# Tuning a minibinder against GDP-mannose pyrophosphatase

The target, GDP-mannose pyrophosphatase from Acidobacteriota (possibly a single domain): MKHLIRRKLLLDTALFQVTDNHIIDGHGEDVHRLLVETTGATCVVALDGKRRILLVSQYRFPARSVIWELPAGKVDAGETPLQAAKRELTEETGYRARTWKKLAAFYTSPGFLGEKMNLFLATGLTPGDRHPGEGEEHMESRWFTQTQVVDQIRKGVINDAKTIIGIYFLRHLIPRL

The starting binder, 63 residues long: MIDYDKVLDFLEAVANRPIGPDTPALTAVAFTVYDLFVDEYGDQLSDEQFEAMGEYLERIAAR

The predicted pose of the binder on its target:
């Protein structure tokens, strides 16, 4: 069976830590597991009255590309995941939503990353003064029809995991419950 | 910004580390560290700060 021998801290920040974990596996071999340990995160499927989906664009260096994603962000100290979801939706898109439902929680990449993603559905959207038309952010927000999003997922253009998962929940689980 | 210097130093250390068995894991961690940091603090960073981190990440990716 695996036994933890030692944990070494390689990087310590206010947001996350990088640790090197020395483990004896079930075969008695010394194994290193590098982990990025962080708080939870949240993401939002936001629907308008036409059931279009609000996405934001973000440059992702690991992918060397701009990717369209669900609005998302980290849960700050002292916040619940729902509070974070509300804050992130407004900060990234300028929208507020009247109705919120938790759809799921899942680990993003548990082999090395401690991030737990909390997925919410938001409806009854109202635009704010910071609506995307002002253009002061490094990211854009845009409305997509569900057909557009599904097509772009099938083509591999939308390739962010939390976004694909959120769309699947939207299309296959609502209104089943 | 105290944590910027810590992150930059970590990226530099990875970029300058000799290639070895841990290189793939350190590469994945370095990109994740960058993404997490920029997601939270990106709007507080100067172009120069982005470029400095990017230089190390490009060296890491080229290995």
């Amino acid at each position: 069976m695996k036994h933890l021998i030692r944990r070494k801290l390689l990087l310590d920040t206010a947001l996350f830590q990088v640790t090197d974990n020395h483990i004896i596996d079930g075969h008695g071999e010394d194994v290193h597991r590098l982990l990025v340990e962080t708080t939870g995160a949240t993401c939002v499927v936001a629907l308008d009255g036409k059931r279009r989906i609000l996405l934001v664009s973000q440059y992702r260096f690991p992918a060397r590309s701009v990717i369209w994603e669900l609005p998302a962000g980290k849960v700050d100290a002292g916040e619940t995941p729902l509070q974070a979801a509300k804050r992130e939706l407004t900060e990234e898109t300028g929208y507020r939503a009247r109705t919120w439902k938790k759809l799921a929680a899942f680990y993003t990449s548990p082999g090395f990353l401690g991030e737990k993603m909390n997925l919410f559905l938001a409806t009854g959207l109202t635009p704010g003064d910071r609506h995307p038309g002002e253009g002061e952010e490094h990211m854009e927000s845009r409305w997509f029809t569900q057909t557009q999003v599904v097509d772009q997922i099938r083509k591999g253009v939308i390739n962010d995991a939390k976004t694909i998962i959120g769309i699947y929940f939207l299309r296959h689980l609502i209104p089943r419950l | 910004m105290i944590d910027y210097d810590k992150v930059l130093d970590f990226l530099e250390a990875v970029a300058n580390r000799p290639i070895g068995p841990d290189t793939p894991a350190l590469t994945a961690v370095a990109f994740t560290v960058y993404d997490l940091f920029v997601d939270e603090y990106g709007d507080q960073l100067s172009d120069e700060q982005f470029e400095a981190m990017g230089e190390y990440l490009e060296r890491i990716a080229a290995r």

The site combines hydrophobic strand residues of the target (L11, F16, V18, L34, V36), loop residues (L15, F112, L113) and a helical patch (F61, P62) beside R60. The binder meets it mainly through helix 2, flanked by helices 1 and 3.

Every structure and outcome here is computed, and none has been measured. Each candidate adds mutations to the incumbent, the best binder so far, and is compared with it. Residues belong to the binder unless assigned to the target.

## Candidate 1

What do L26N, D39W and G54I do? L26 packs against target L34, D39 hydrogen-bonds to target Q58 and pairs with target R60, and G54 grazes target F61.

The candidate ranks lower. N26 still meets target L34, W39 rests on target Q58 without the polar bonds, and I54 reaches target F61. Nearby, V29 and V33 lose contact with target V18 and L11, respectively. Polar asparagine may suit its hydrophobic neighbour poorly, though any of the mutations could be responsible.

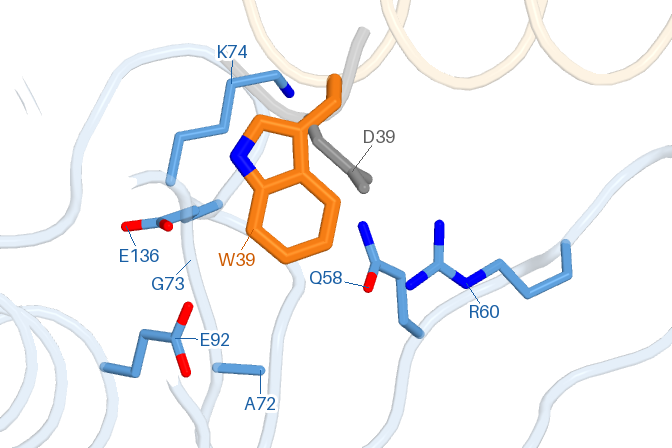
D39W near target Q58 and R60, with the old side chain gray, the new one orange and target residues blue. These views use one predicted model apiece and draw its polar contacts as dashes; the text goes by what most predictions agree on, which may be fewer bonds.

## Candidate 2

A25 skims target L34, T32 sits against target V36, F112 and L113, and Y41 lies on target L15. How do A25V, T32W and Y41W fare?

The predicted loss is large, and no reliable pose emerges. All three add bulk, and tryptophan may overfill the space around position 32.

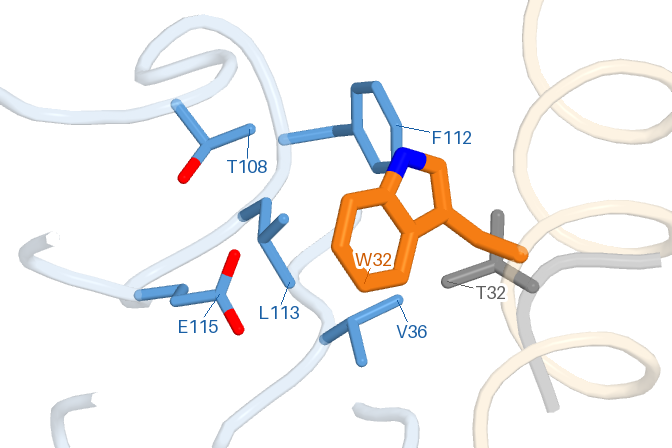
T32W with target V36, F112 and L113.

## Candidate 3

D35 touches target P62, and L36 touches target F16. What follows from D35L and L36Y?

This pair ranks far lower, and the binder cannot be placed with confidence. Removing an acid near target R60 could be costly, as could fitting a rigid ring beside target F16.

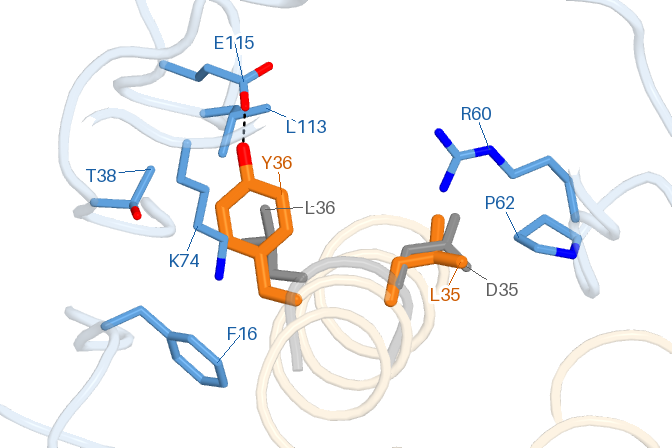
L36Y and D35L near target F16, R60 and P62.

## Candidate 4

What about L36K, F37W and D39K? L36 and F37 both contact target F16, while D39 bonds to target Q58 and R60.

The ranking hardly moves, so the incumbent stays. K36 packs on target F16 and L113 and forms a salt bridge to target E115. W37 spans target L15 and F16, and K39 pairs with target E92. Either D39's bonds matter little or the new contacts offset their loss.

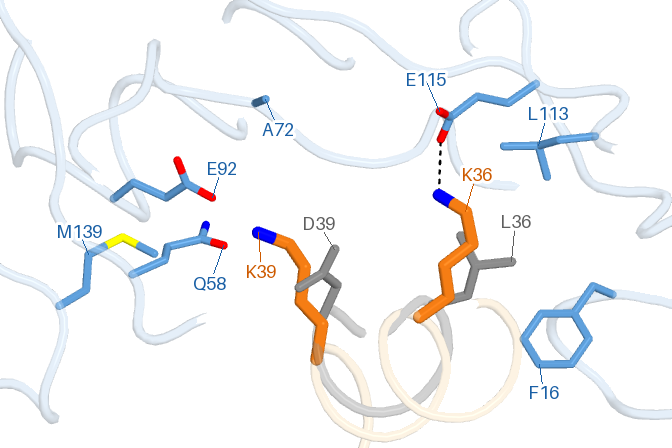
L36K and D39K with target F16, E92, L113 and E115.

## Candidate 5

F37 leans on target F16, and E40 touches target L15 close to a like charge, target D76. How do F37W and E40Q compare?

The predicted effect is neutral, and neither is kept. W37 and Q40 retain the same packing partners. Removing the apparent repulsion brings no visible benefit, suggesting that it is mild.

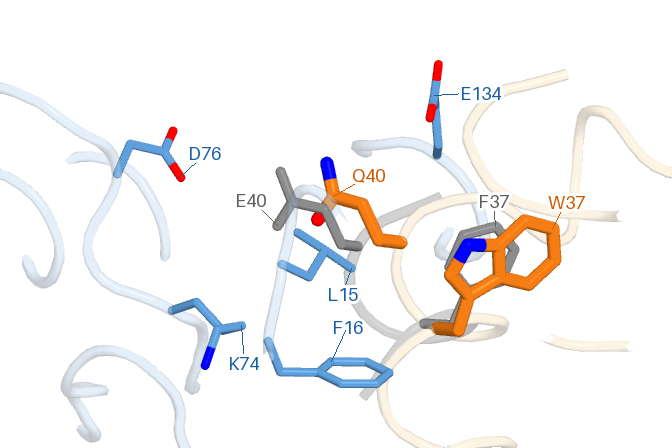
E40Q and F37W beside target L15, F16 and D76.

## Candidate 6

F31 and D35 both meet target P62, and Y41 meets target L15. What happens with F31R, D35E and Y41I?

The predicted effect is strongly negative, leaving no dependable pose. Arginine may be unwelcome near target R60 and R64. Glutamate preserves the charge at 35, but that is not enough in this combination.

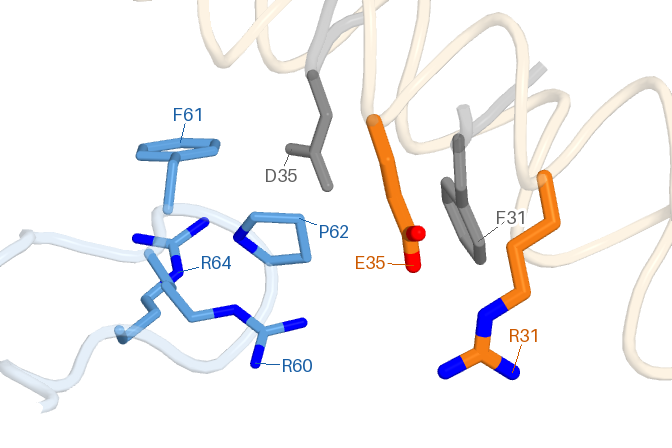
D35E and F31R near target R60, F61, P62 and R64.

## Candidate 7

Y34, D35 and Y41 contact target F61, P62 and L15, respectively. Where do Y34M, D35Q and Y41F rank?

They rank far lower, with the docking uncertain. Losing the ring against target F61 or the charge at 35 seems a likelier cause than losing Y41's hydroxyl, but none is tested alone.

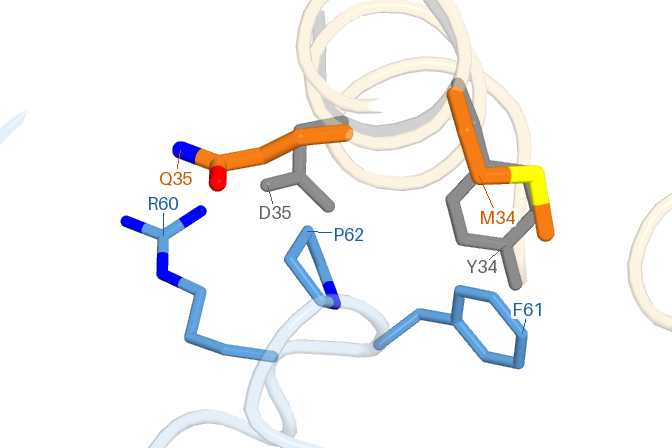
D35Q and Y34M with target R60, F61 and P62.

## Candidate 8

P24 has no steady partner, L26 contacts target L34, and G54 brushes target F61. What comes of P24D, L26W and G54A?

They give a predicted gain and become the incumbent. W26 covers target L10 as well as L34, and V29 now also reaches target L34. D24 and A54 add no contacts. The broad indole plausibly buries more of the hydrophobic strands, though the other mutations could help the binder's own helices.

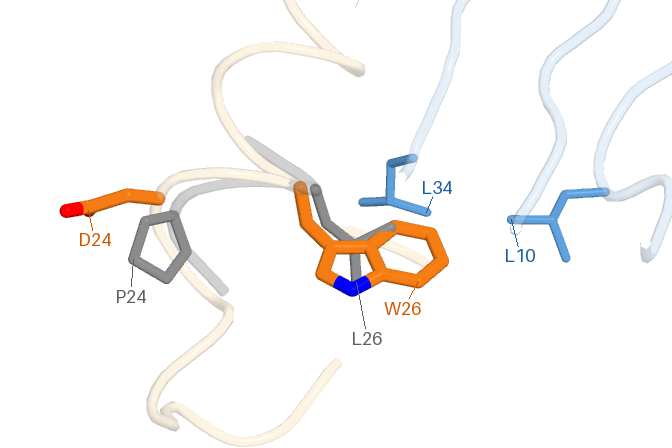
L26W and P24D, with target L10 and L34.

## Candidate 9

I2 makes no lasting target contact, and L36 packs against target F16. What do I2D and L36Q change?

The candidate ranks higher, and both mutations carry forward. Q36 stays on target F16 while hydrogen-bonding to target K74 and E115, and D35 gains a salt bridge to target R60. Glutamine seems suited to this border between hydrophobic and charged surface. D2 finds no steady partner but may contribute indirectly.

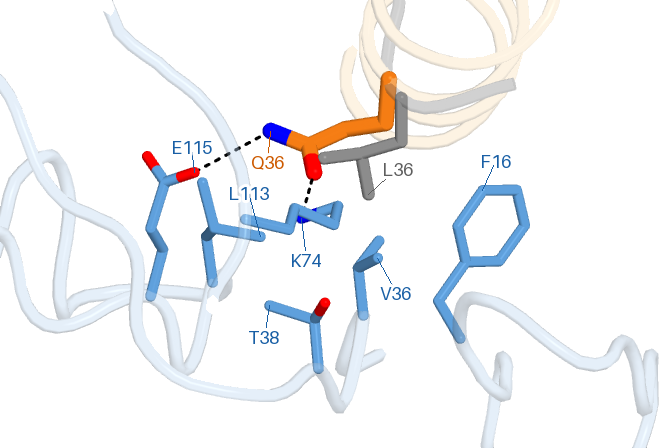
L36Q among target F16, K74 and E115.

## Candidate 10

D43 only grazes target H138, as A61 does target R64. What is the effect of D43S and A61F?

The rank is essentially unchanged, and the incumbent stands. S43 has no steady contact, while the binder's new F61 packs on target R64. These positions may be too peripheral to matter much.

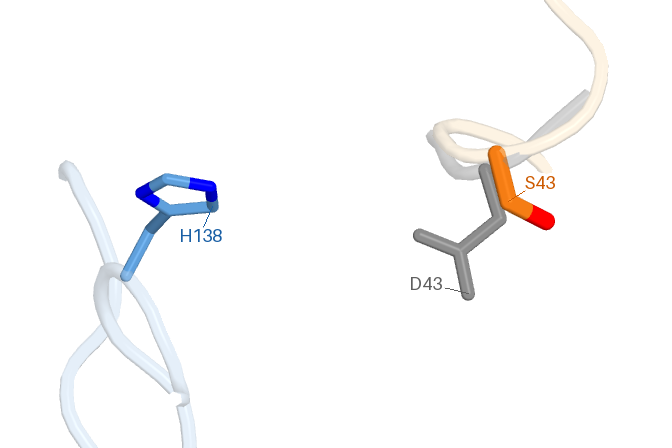
D43S near target H138.

## Candidate 11

K6 hydrogen-bonds to the backbone of target D12, and E40 touches target L15 near target D76 and E88. How do K6N and E40S perform?

The result is a predicted loss. S40 still meets target L15, but N6 loses the hydrogen bond, probably because it is too short. Q36 also loses its bond to target E115. Since replacing E40 is tolerated in candidate 5, K6N is the stronger suspect.

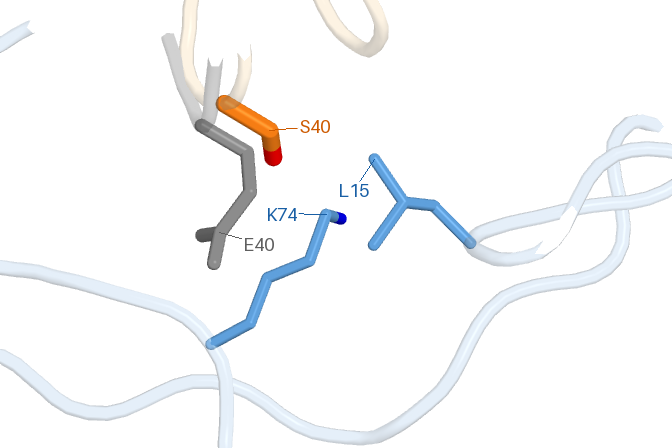
E40S beside target L15 and K74.

## Candidate 12

What do K6P, Y34N and D43P bring? K6 bonds to target D12, Y34 packs on target F61, and D43 skims target H138.

They bring a large predicted loss and no trustworthy pose. Prolines can disrupt both helices involved, and the side chains that meet target D12 and F61 are gone too.

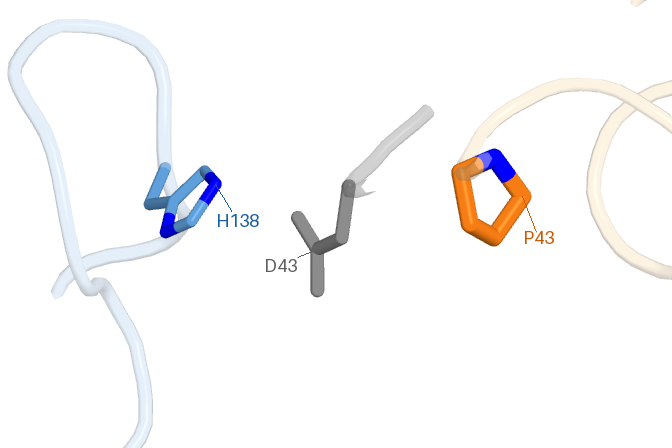
D43P near target H138, overlaid on the incumbent's pose.

## Candidate 13

V29 nestles against target V18, L34 and V36, F31 meets target F61 and P62, and L57 meets target F61. How do V29R, F31A and L57V rank?

They rank far below the incumbent, without a settled pose. Arginine probably fits the hydrophobic patch badly, while the smaller residues would offer target F61 less cover.

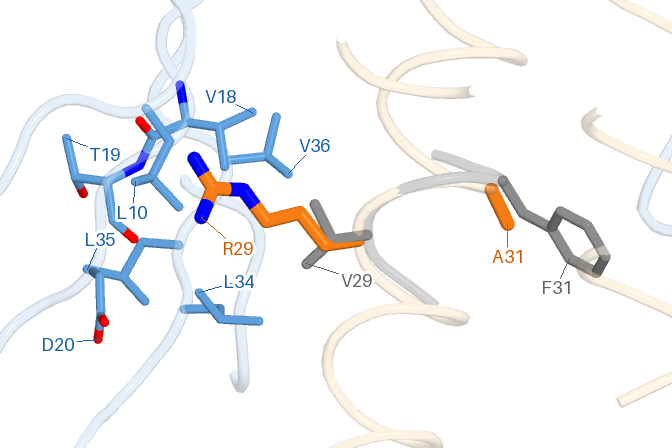
V29R and F31A overlaid on the incumbent's pose, with target V18, L34 and V36.

## Candidate 14

W26 covers target L10 and L34, V29 contacts target V18, L34 and V36, and D35 pairs with target R60. What results from W26V, V29M and D35Y?

The predicted effect is sharply negative, and the binder's placement is unresolved. Shrinking 26 and lengthening 29 may spoil the fit to the strands, and tyrosine cannot make the salt bridge.

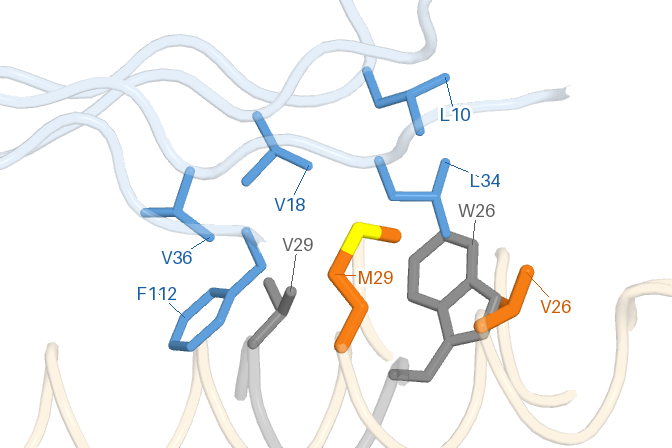
V29M and W26V with target L10, V18, L34 and V36.

## Candidate 15

W26 and V29 lie on the target's hydrophobic strands, and Y34 on target F61. What about W26M, V29E and Y34I?

The candidate ranks far lower and yields no credible pose. Burying glutamate at 29 would be costly, and two aromatic contacts are replaced at the same time.

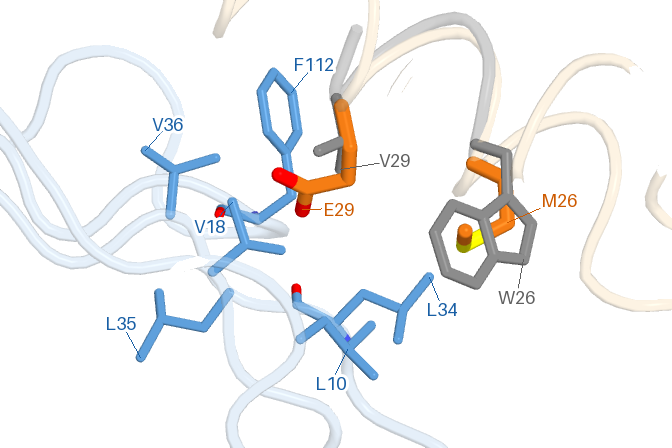
V29E and W26M with target L10, V18, L34 and V36.

## Candidate 16

F31 touches target F61 and P62, T32 touches target V36, F112 and L113, and F50 has no steady partner. What do F31L, T32N and F50R do?

The predicted effect is positive, and all three are adopted. L31 keeps both partners, N32 keeps only target F112, and R50 makes no steady contact. Q36 trades its hydrogen bond to target E115 for one to target T38. These contacts do not readily explain the gain.

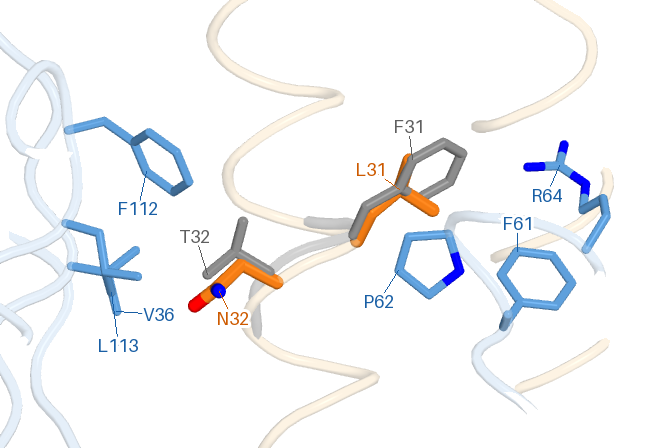
T32N and F31L with target V36, F61, P62 and F112.

## What the predictions favor

The best design combines the mutations of candidates 8, 9 and 16. It ranks far higher than the start and has a confidently predicted interface.

Its sequence: MDDYDKVLDFLEAVANRPIGPDTDAWTAVALNVYDQFVDEYGDQLSDEQREAMAEYLERIAAR

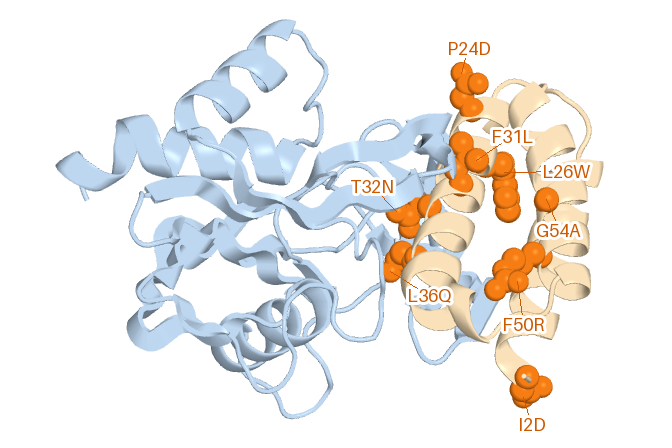
The final complex, with the target pale blue, the binder pale orange and side chains that differ from the start as orange spheres.

Because mutations come in groups, each preference is an inference. Over the target's strands, the predictions favor a broad aromatic at 26 and a compact valine at 29, supported by F10 and V33. Around target F61 and P62, they favor Y34, L57 and a sizeable hydrophobe at 31, where leucine suffices.

The favored polar contacts are K6 reaching the backbone of target D12, D35 pairing with target R60, and Q36 bonding to target T38 and K74. Position 32 accepts a small polar residue, while 37, 39 and 40 show some latitude.

The predictions argue against charge at 29, arginine or alanine at 31, large rings at 32 or 36, and prolines at 6 or 43. Every candidate that replaces V29, Y34, D35 or Y41 ranks far lower, so these are the residues to preserve first.